Biochemist: The target is an FHA domain-containing protein from an Acidobacteriota bacterium, possibly just one domain of it, and the binder is a nanobody, numbered sequentially along its chain.

Target: MIPSSRLALPNDKTITISVISGRSKGLAHRITNPKNSIGNIGSGANIEIDDPRVSSLHCAVGVTEDTVRLCDLDSTNGTYVNDERVQATNLEHLSEFCVGSTVLLVTILPKRPTDIR

Starting nanobody: QVQLQESGGGLVQAGGSLRLSCAASGSDISDSAVGWYRQAPGKEREFVAGIYLFDRTKYADSVKGRFTISRDNAKNTVYLQMNSLKPEDTAVYYCAVAVDYGRGHGRTGEEFYDYWGQGTQVTVSS

Computed backbone of the complex, before any changes:
Amino acid sequence: MIPSSRLALPNDKTITISVISGRSKGLAHRITNPKNSIGNIGSGANIEIDDPRVSSLHCAVGVTEDTVRLCDLDSTNGTYVNDERVQATNLEHLSEFCVGSTVLLVTILPKRPTDIR
Amino acid sequence: QVQLQESGGGLVQAGGSLRLSCAASGSDISDSAVGWYRQAPGKEREFVAGIYLFDRTKYADSVKGRFTISRDNAKNTVYLQMNSLKPEDTAVYYCAVAVDYGRGHGRTGEEFYDYWGQGTQVTVSS
């Protein structure tokens, strides 16, 4: 296991967070910053979710060269992975997590050679 | 391993101001949860202020509006500006940091913090 030590976008991967269930279904956010806040509509978060049970600063996704890490930011209703409330956990390709009534999916895909430049 | 060194304490008259500094070495604390705690003689250590990811801040009710926490990431240092000081603010002030990404943010309990400074004395006279 490689511990997370420094936030940085990986040069060789594309990371996307998509909403797969809830009012915001179909929203897709390509990760372009090493840290990304998630909050309700109007909060000013990097990713805004239309869900009244989502806190204004609910959780965040931090990215290192090797990891994608989800952390709860002391949200009112919690952040869930595999139906368990989490403080922080690493996410893999196709991991799902839930905030309020909204389910999000993480995709981590290698970049094509022409995209790496 | 992180080392924390508080400074800026001292004796000040009621109504005065002090700025405490918490300088970190051994690890970059720019994205870490950092808290200030204080312990007065004969009392339990209590939360004073915290600064978290995305510069979210929290304050104990007793200091809200008078104290401001901030950080200077270029200096790897967190500050506590204390204005309108009262004799009941007299205490040893400690800074604490949680170094694991995702730990401690928004949390005020001491159990979330991994490294603590030695403390700096603040004495407020009438």

Where does it sit?

Structural biologist: On strands carrying the target's K35 to S37, A60, G62, R69 and C71, and on loops carrying L7, L57, L73, D74 and Q87. All structures and binding effects here are computed, not measured. Each mutant is compared with the reference, the best design up to that point.

Biochemist: The binder's L53, in CDR2, rests against the target's L73. How does L53→S compare with the starting design?

Structural biologist: It is predicted to bind worse, with no reliable placement on the target. Small, polar serine probably cannot replace the hydrophobic contact between the leucines.

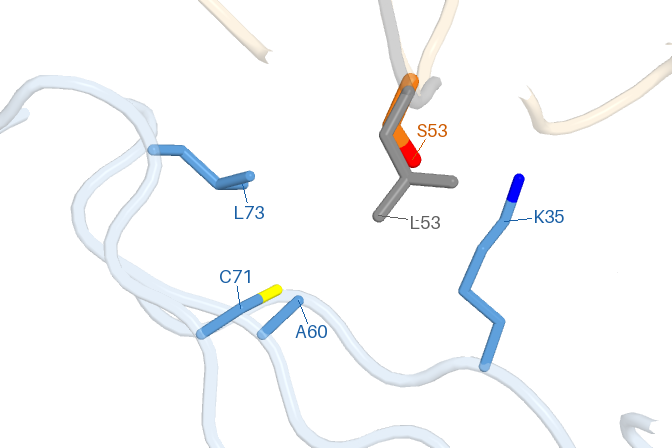
L53→S near the target's L73, with the old side chain gray, the new one orange and target residues blue. These views use one predicted model apiece and draw its polar contacts as dashes; some don't hold up in repeat predictions, and the text doesn't count them.

Biochemist: In CDR3, Y101 lies against the target's L7, G62, R69 and C71, and its backbone hydrogen-bonds to R69. Is Y101→Q likely to harm binding?

Structural biologist: Yes, it is predicted to be harmful, and the pose becomes uncertain. Flexible, polar glutamine is presumably a poor substitute for a broad ring.

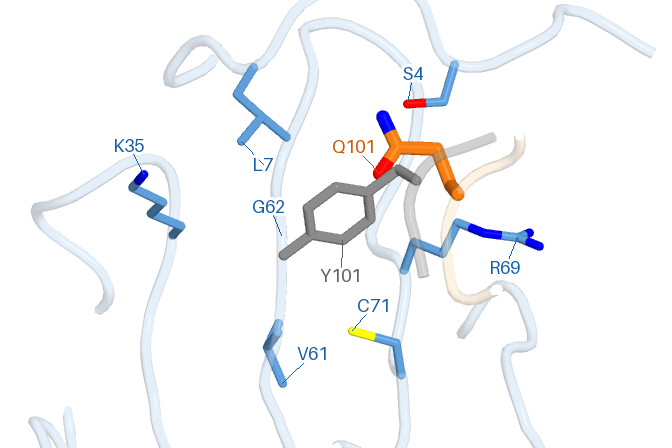
Y101→Q overlaid on the reference pose, near the target's L7, G62, R69 and C71.

Biochemist: Does Y101→H, with a different ring against those residues, bind more tightly?

Structural biologist: No, predicted binding is weaker, again without a dependable pose. Histidine may be too small and polar for this patch.

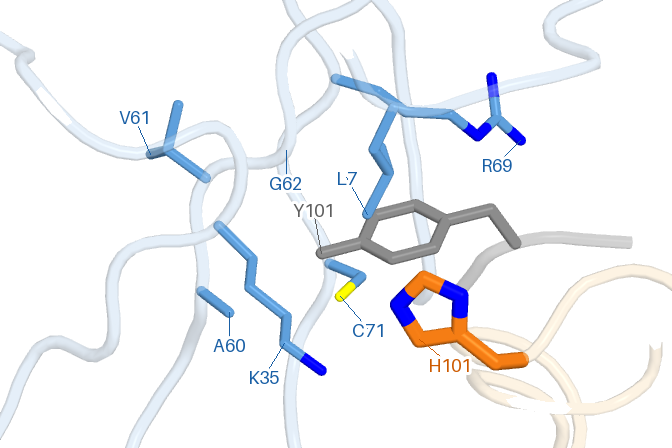
Y101→H overlaid on the reference pose, near the target's L7, G62, R69 and C71.

Biochemist: D31, in CDR1, leans on the target's K35 and forms a salt bridge with it. Would ordering D31→R give me a better binder?

Structural biologist: No, a worse one is predicted, and its position is unresolved. Arginine puts a bulky positive group beside a lysine, probably turning attraction into repulsion.

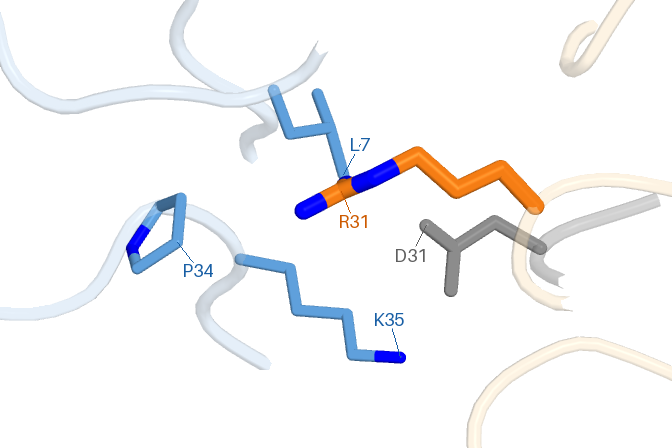
D31→R overlaid on the reference pose, near the target's L7, P34 and K35.

Biochemist: F54, in CDR2, touches the target's K35, N36, S37, A60 and L73. Where does F54→R stand?

Structural biologist: Behind the reference in predicted binding, with no convincing arrangement of the complex. Arginine gives up the ring's nonpolar face and may also clash with the charge on K35.

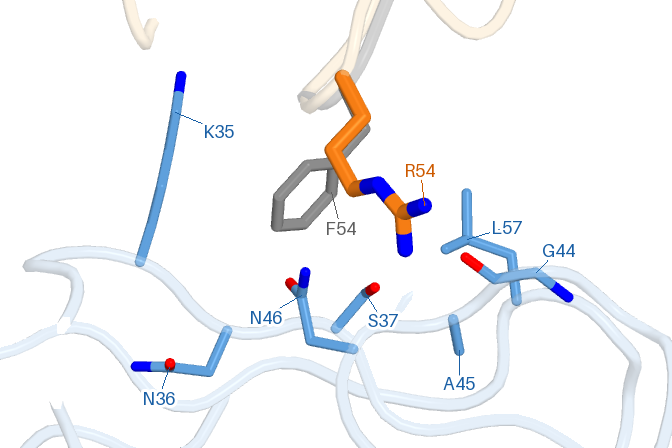
F54→R overlaid on the reference pose, near the target's K35, N36, S37 and L57.

Biochemist: Back to the binder's D31 and its salt bridge to K35. Does D31→L do anything to binding?

Structural biologist: Yes, it is predicted to weaken it, and the pose is unreliable. Leucine offers the lysine's amino group no polar partner, which may be the cost.

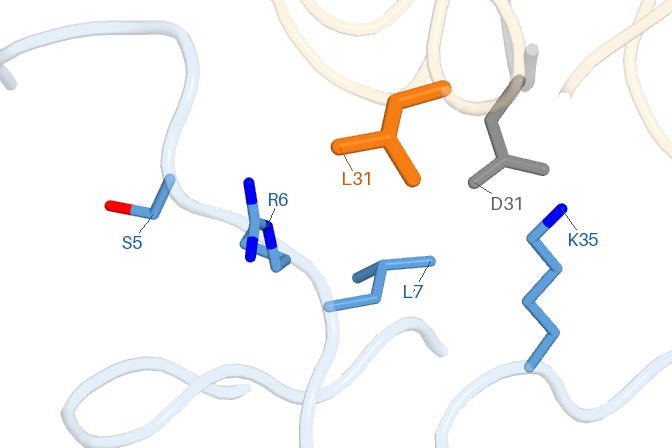
D31→L near the target's S5, R6, L7 and K35.

Biochemist: G104, in CDR3, only grazes the target's Q87. How does G104→T compare?

Structural biologist: It is expected to bind worse, and no trustworthy pose emerges. So faint a contact doesn't explain that. Perhaps the loop needs a backbone shape that glycine permits and branched threonine resists.

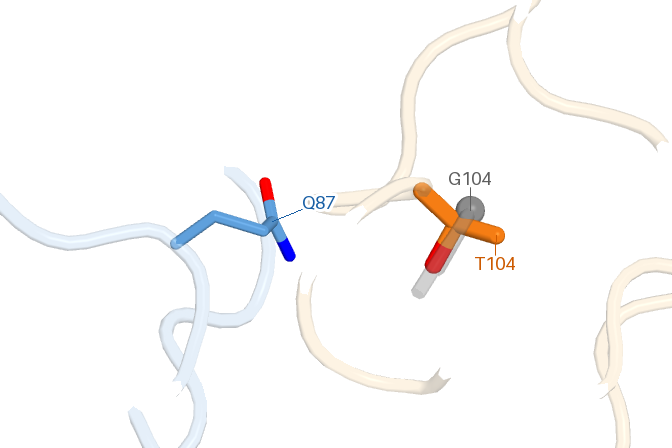
G104→T overlaid on the reference pose, near the target's Q87.

Biochemist: G106, in the same loop, just brushes the target's D74. Is G106→S likely to be harmful?

Structural biologist: Yes, harm is predicted, with the placement left in doubt. The contacts again offer little explanation, though even a small side chain might disturb the loop.

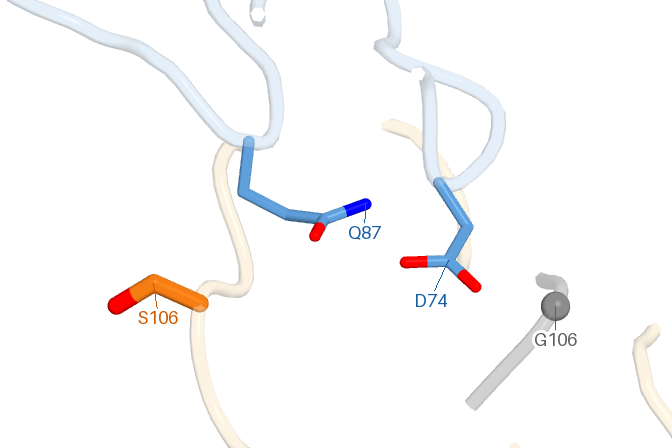
G106→S overlaid on the reference pose, near the target's D74 and Q87.

Biochemist: The binder's K58, in CDR2, forms a salt bridge with the target's D74. Does K58→M bind more tightly?

Structural biologist: No, computed binding is weaker, and the complex has no clear pose. Methionine has similar reach but no charge, so the positive group probably matters near this aspartate.

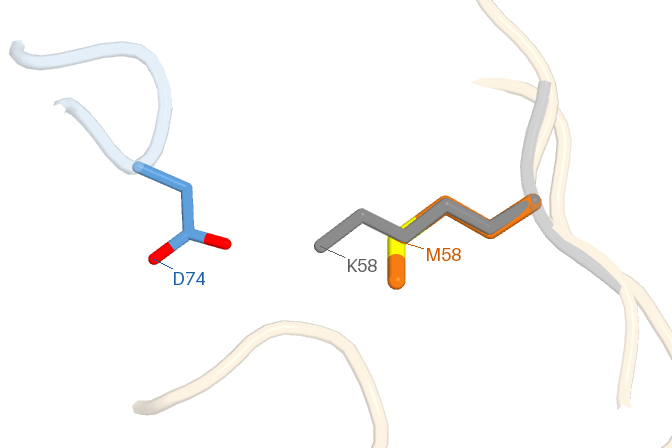
K58→M overlaid on the reference pose, near the target's D74.

Biochemist: Returning to F54, which spans the target's K35 to S37, A60 and L73, would ordering F54→S give me a better binder?

Structural biologist: No, the prediction is a worse binder that cannot be placed with confidence. Serine would leave much of that surface uncovered. With arginine also losing, the position seems to need nonpolar bulk.

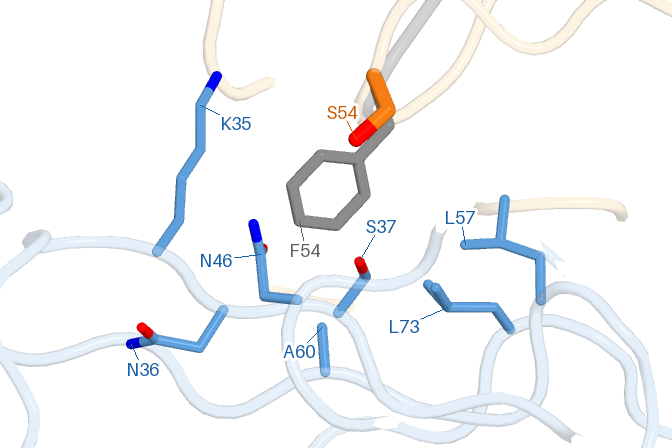
F54→S overlaid on the reference pose, near the target's K35, N36, S37, A60 and L73.

Biochemist: R103, in CDR3, has only a glancing contact with the target's Q87. Where does R103→F stand?

Structural biologist: About level with the reference in predicted binding. The phenylalanine skims the target's A88, and the binder's D31 picks up contact with L7. Neither side chain at 103 engages much, which probably explains the tolerance. The starting design remains the reference.

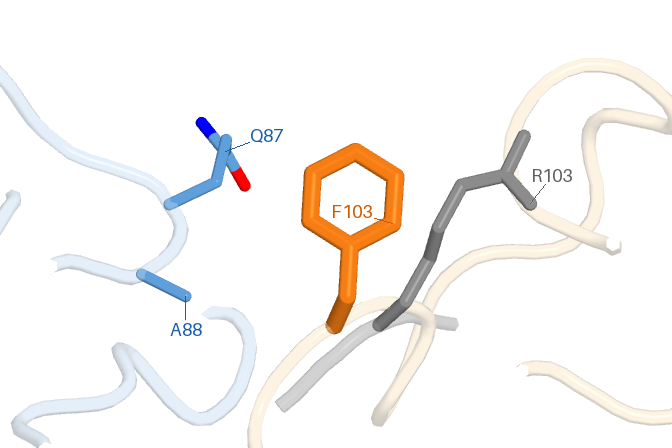
R103→F near the target's Q87 and A88.

Biochemist: Does D31→N, at the residue salt-bridged to the target's K35, do anything to binding?

Structural biologist: Yes, it is predicted to strengthen it. N31 hydrogen-bonds to K35 and lies against the target's L7, although the binder's R107 loses a hydrogen bond to Q87. So the charge is dispensable. A neutral amide may sit more comfortably beside leucine while still satisfying the lysine. This mutant becomes the reference.

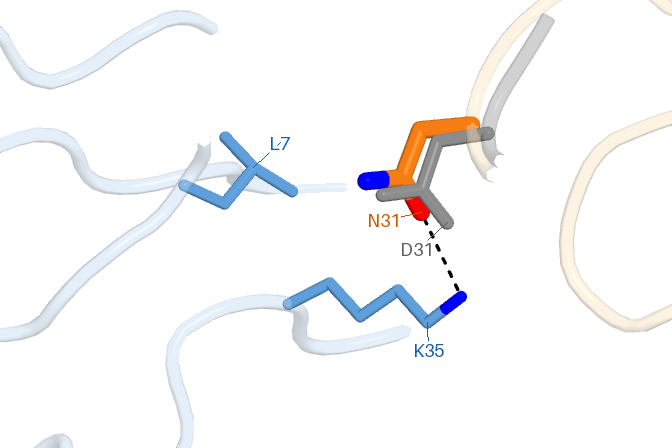
D31→N near the target's L7 and K35.

Biochemist: With N31 in place, Y101 still contacts the target's L7, G62, R69 and C71. How does Y101→H compare in this background?

Structural biologist: It is predicted to bind far worse than the new reference, with no credible pose. Histidine loses in both backgrounds, consistent with a patch that disfavors a small polar ring.

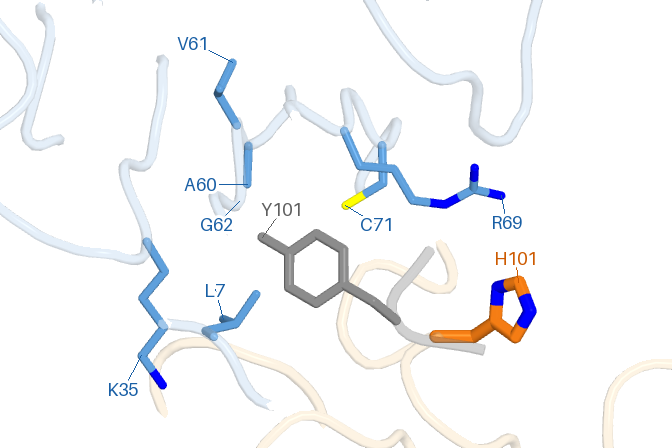
Y101→H overlaid on the N31 reference pose, near the target's L7, G62, R69 and C71.

Biochemist: Is Y101→F, against those same residues, likely to be harmful?

Structural biologist: No, it is predicted to be highly beneficial. F101 keeps those contacts and adds the target's I2 and V61, while its backbone hydrogen-bonds to I2's backbone and to S4. The backbones of the binder's N31 and V99 also bond to S4, and N31 now rests against K35.

Removing the hydroxyl plausibly lets the ring settle into nonpolar surroundings, with the target's N-terminal segment lying alongside CDR3. That also fits the losses with glutamine and histidine. The reference now carries N31 and F101.

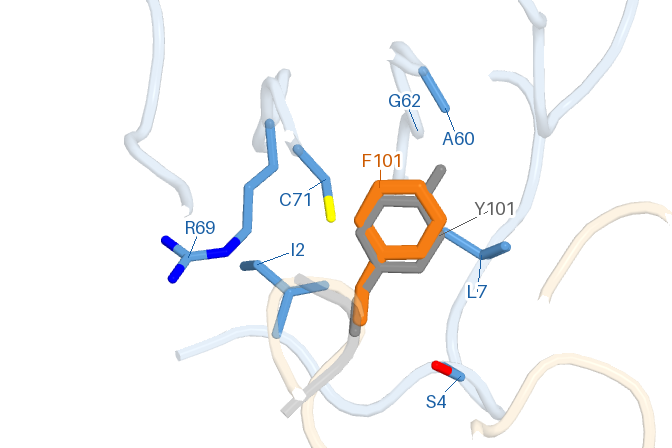
Y101→F near the target's I2, S4, L7, G62, R69 and C71.

Biochemist: The binder's N31 now touches L7 and K35, hydrogen-bonding to K35 and, through its backbone, to S4. Does N31→M bind more tightly?

Structural biologist: No, predicted binding is far weaker. M31 lies against the target's S5, R6 and L7, and both hydrogen bonds disappear. The binder's V99 also loses its bond to S4, F54 leaves N36, and R56 leaves L57. New contacts, including a salt bridge from R56 to D74 and F101 touching K35, don't compensate. Along with arginine and leucine, this suggests that position 31 needs a short side chain that can accept a hydrogen bond from K35.

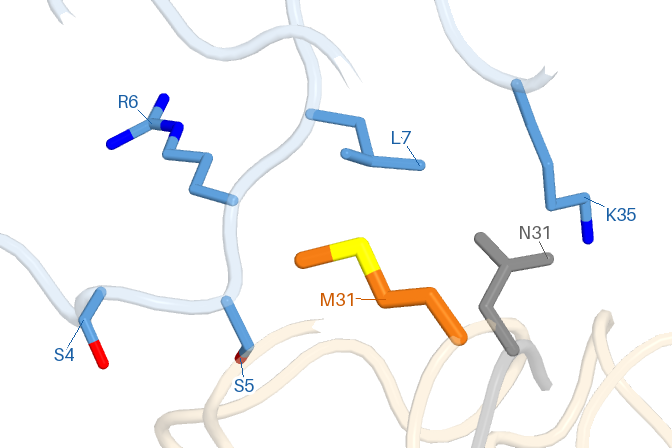
N31→M near the target's S4, S5, R6, L7 and K35.

Biochemist: D100, in CDR3, touches the target's M1, hydrogen-bonds to I2's backbone and forms a salt bridge with R69. Would ordering D100→E give me a better binder?

Structural biologist: Yes, a better one is predicted, and it becomes the reference. E100 keeps the M1 contact and the salt bridge but drops the bond to I2. The binder's F101 no longer rests on R69, and R107 loses its salt bridge to D72 and its close packing with D74. These losses don't explain the gain, though the longer side chain may meet R69 with less strain.

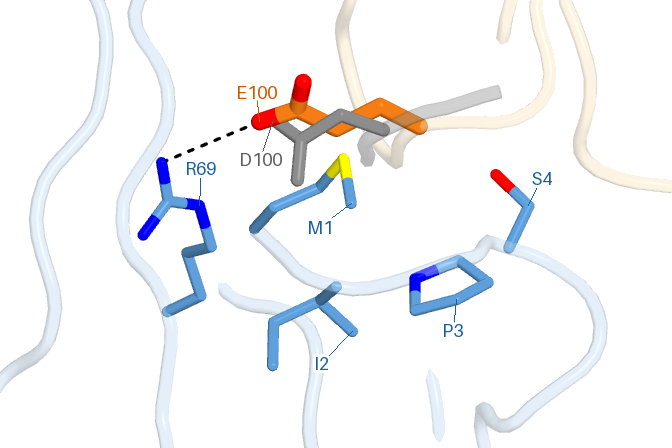
D100→E near the target's M1, I2, P3, S4 and R69.

Biochemist: Which design comes out best overall?

Structural biologist: The one combining D31→N, Y101→F and D100→E. It is predicted to bind far better than the start, with a confidently modelled interface.

Final nanobody: QVQLQESGGGLVQAGGSLRLSCAASGSDISNSAVGWYRQAPGKEREFVAGIYLFDRTKYADSVKGRFTISRDNAKNTVYLQMNSLKPEDTAVYYCAVAVEFGRGHGRTGEEFYDYWGQGTQVTVSS

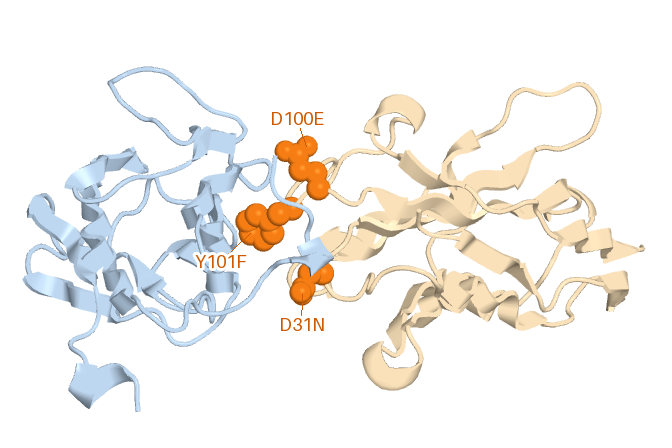
The final complex, with the target pale blue, the binder pale orange and the side chains that differ from the start as orange spheres.

Biochemist: So what does this target want from a binder?

Structural biologist: The predictions favor nonpolar rings at two binder positions: F54 across the target's K35 to S37, L57, A60 and L73, and F101 against L7, V61, G62 and C71. They favor a short amide at 31, between L7 and K35, and glutamate at 100, paired with R69. The backbones of N31, V99 and F101 hold the target's N-terminal segment. The binder's R56, H105 and R107 engage L73 and D74, but no substitution tests them.

The predictions also favor keeping L53, K58, G104 and G106, although none is a prominent contact in the final model, while position 103 tolerates phenylalanine. They argue against small or charged replacements for F54, polar side chains at 101, and positive or hydrophobic ones at 31.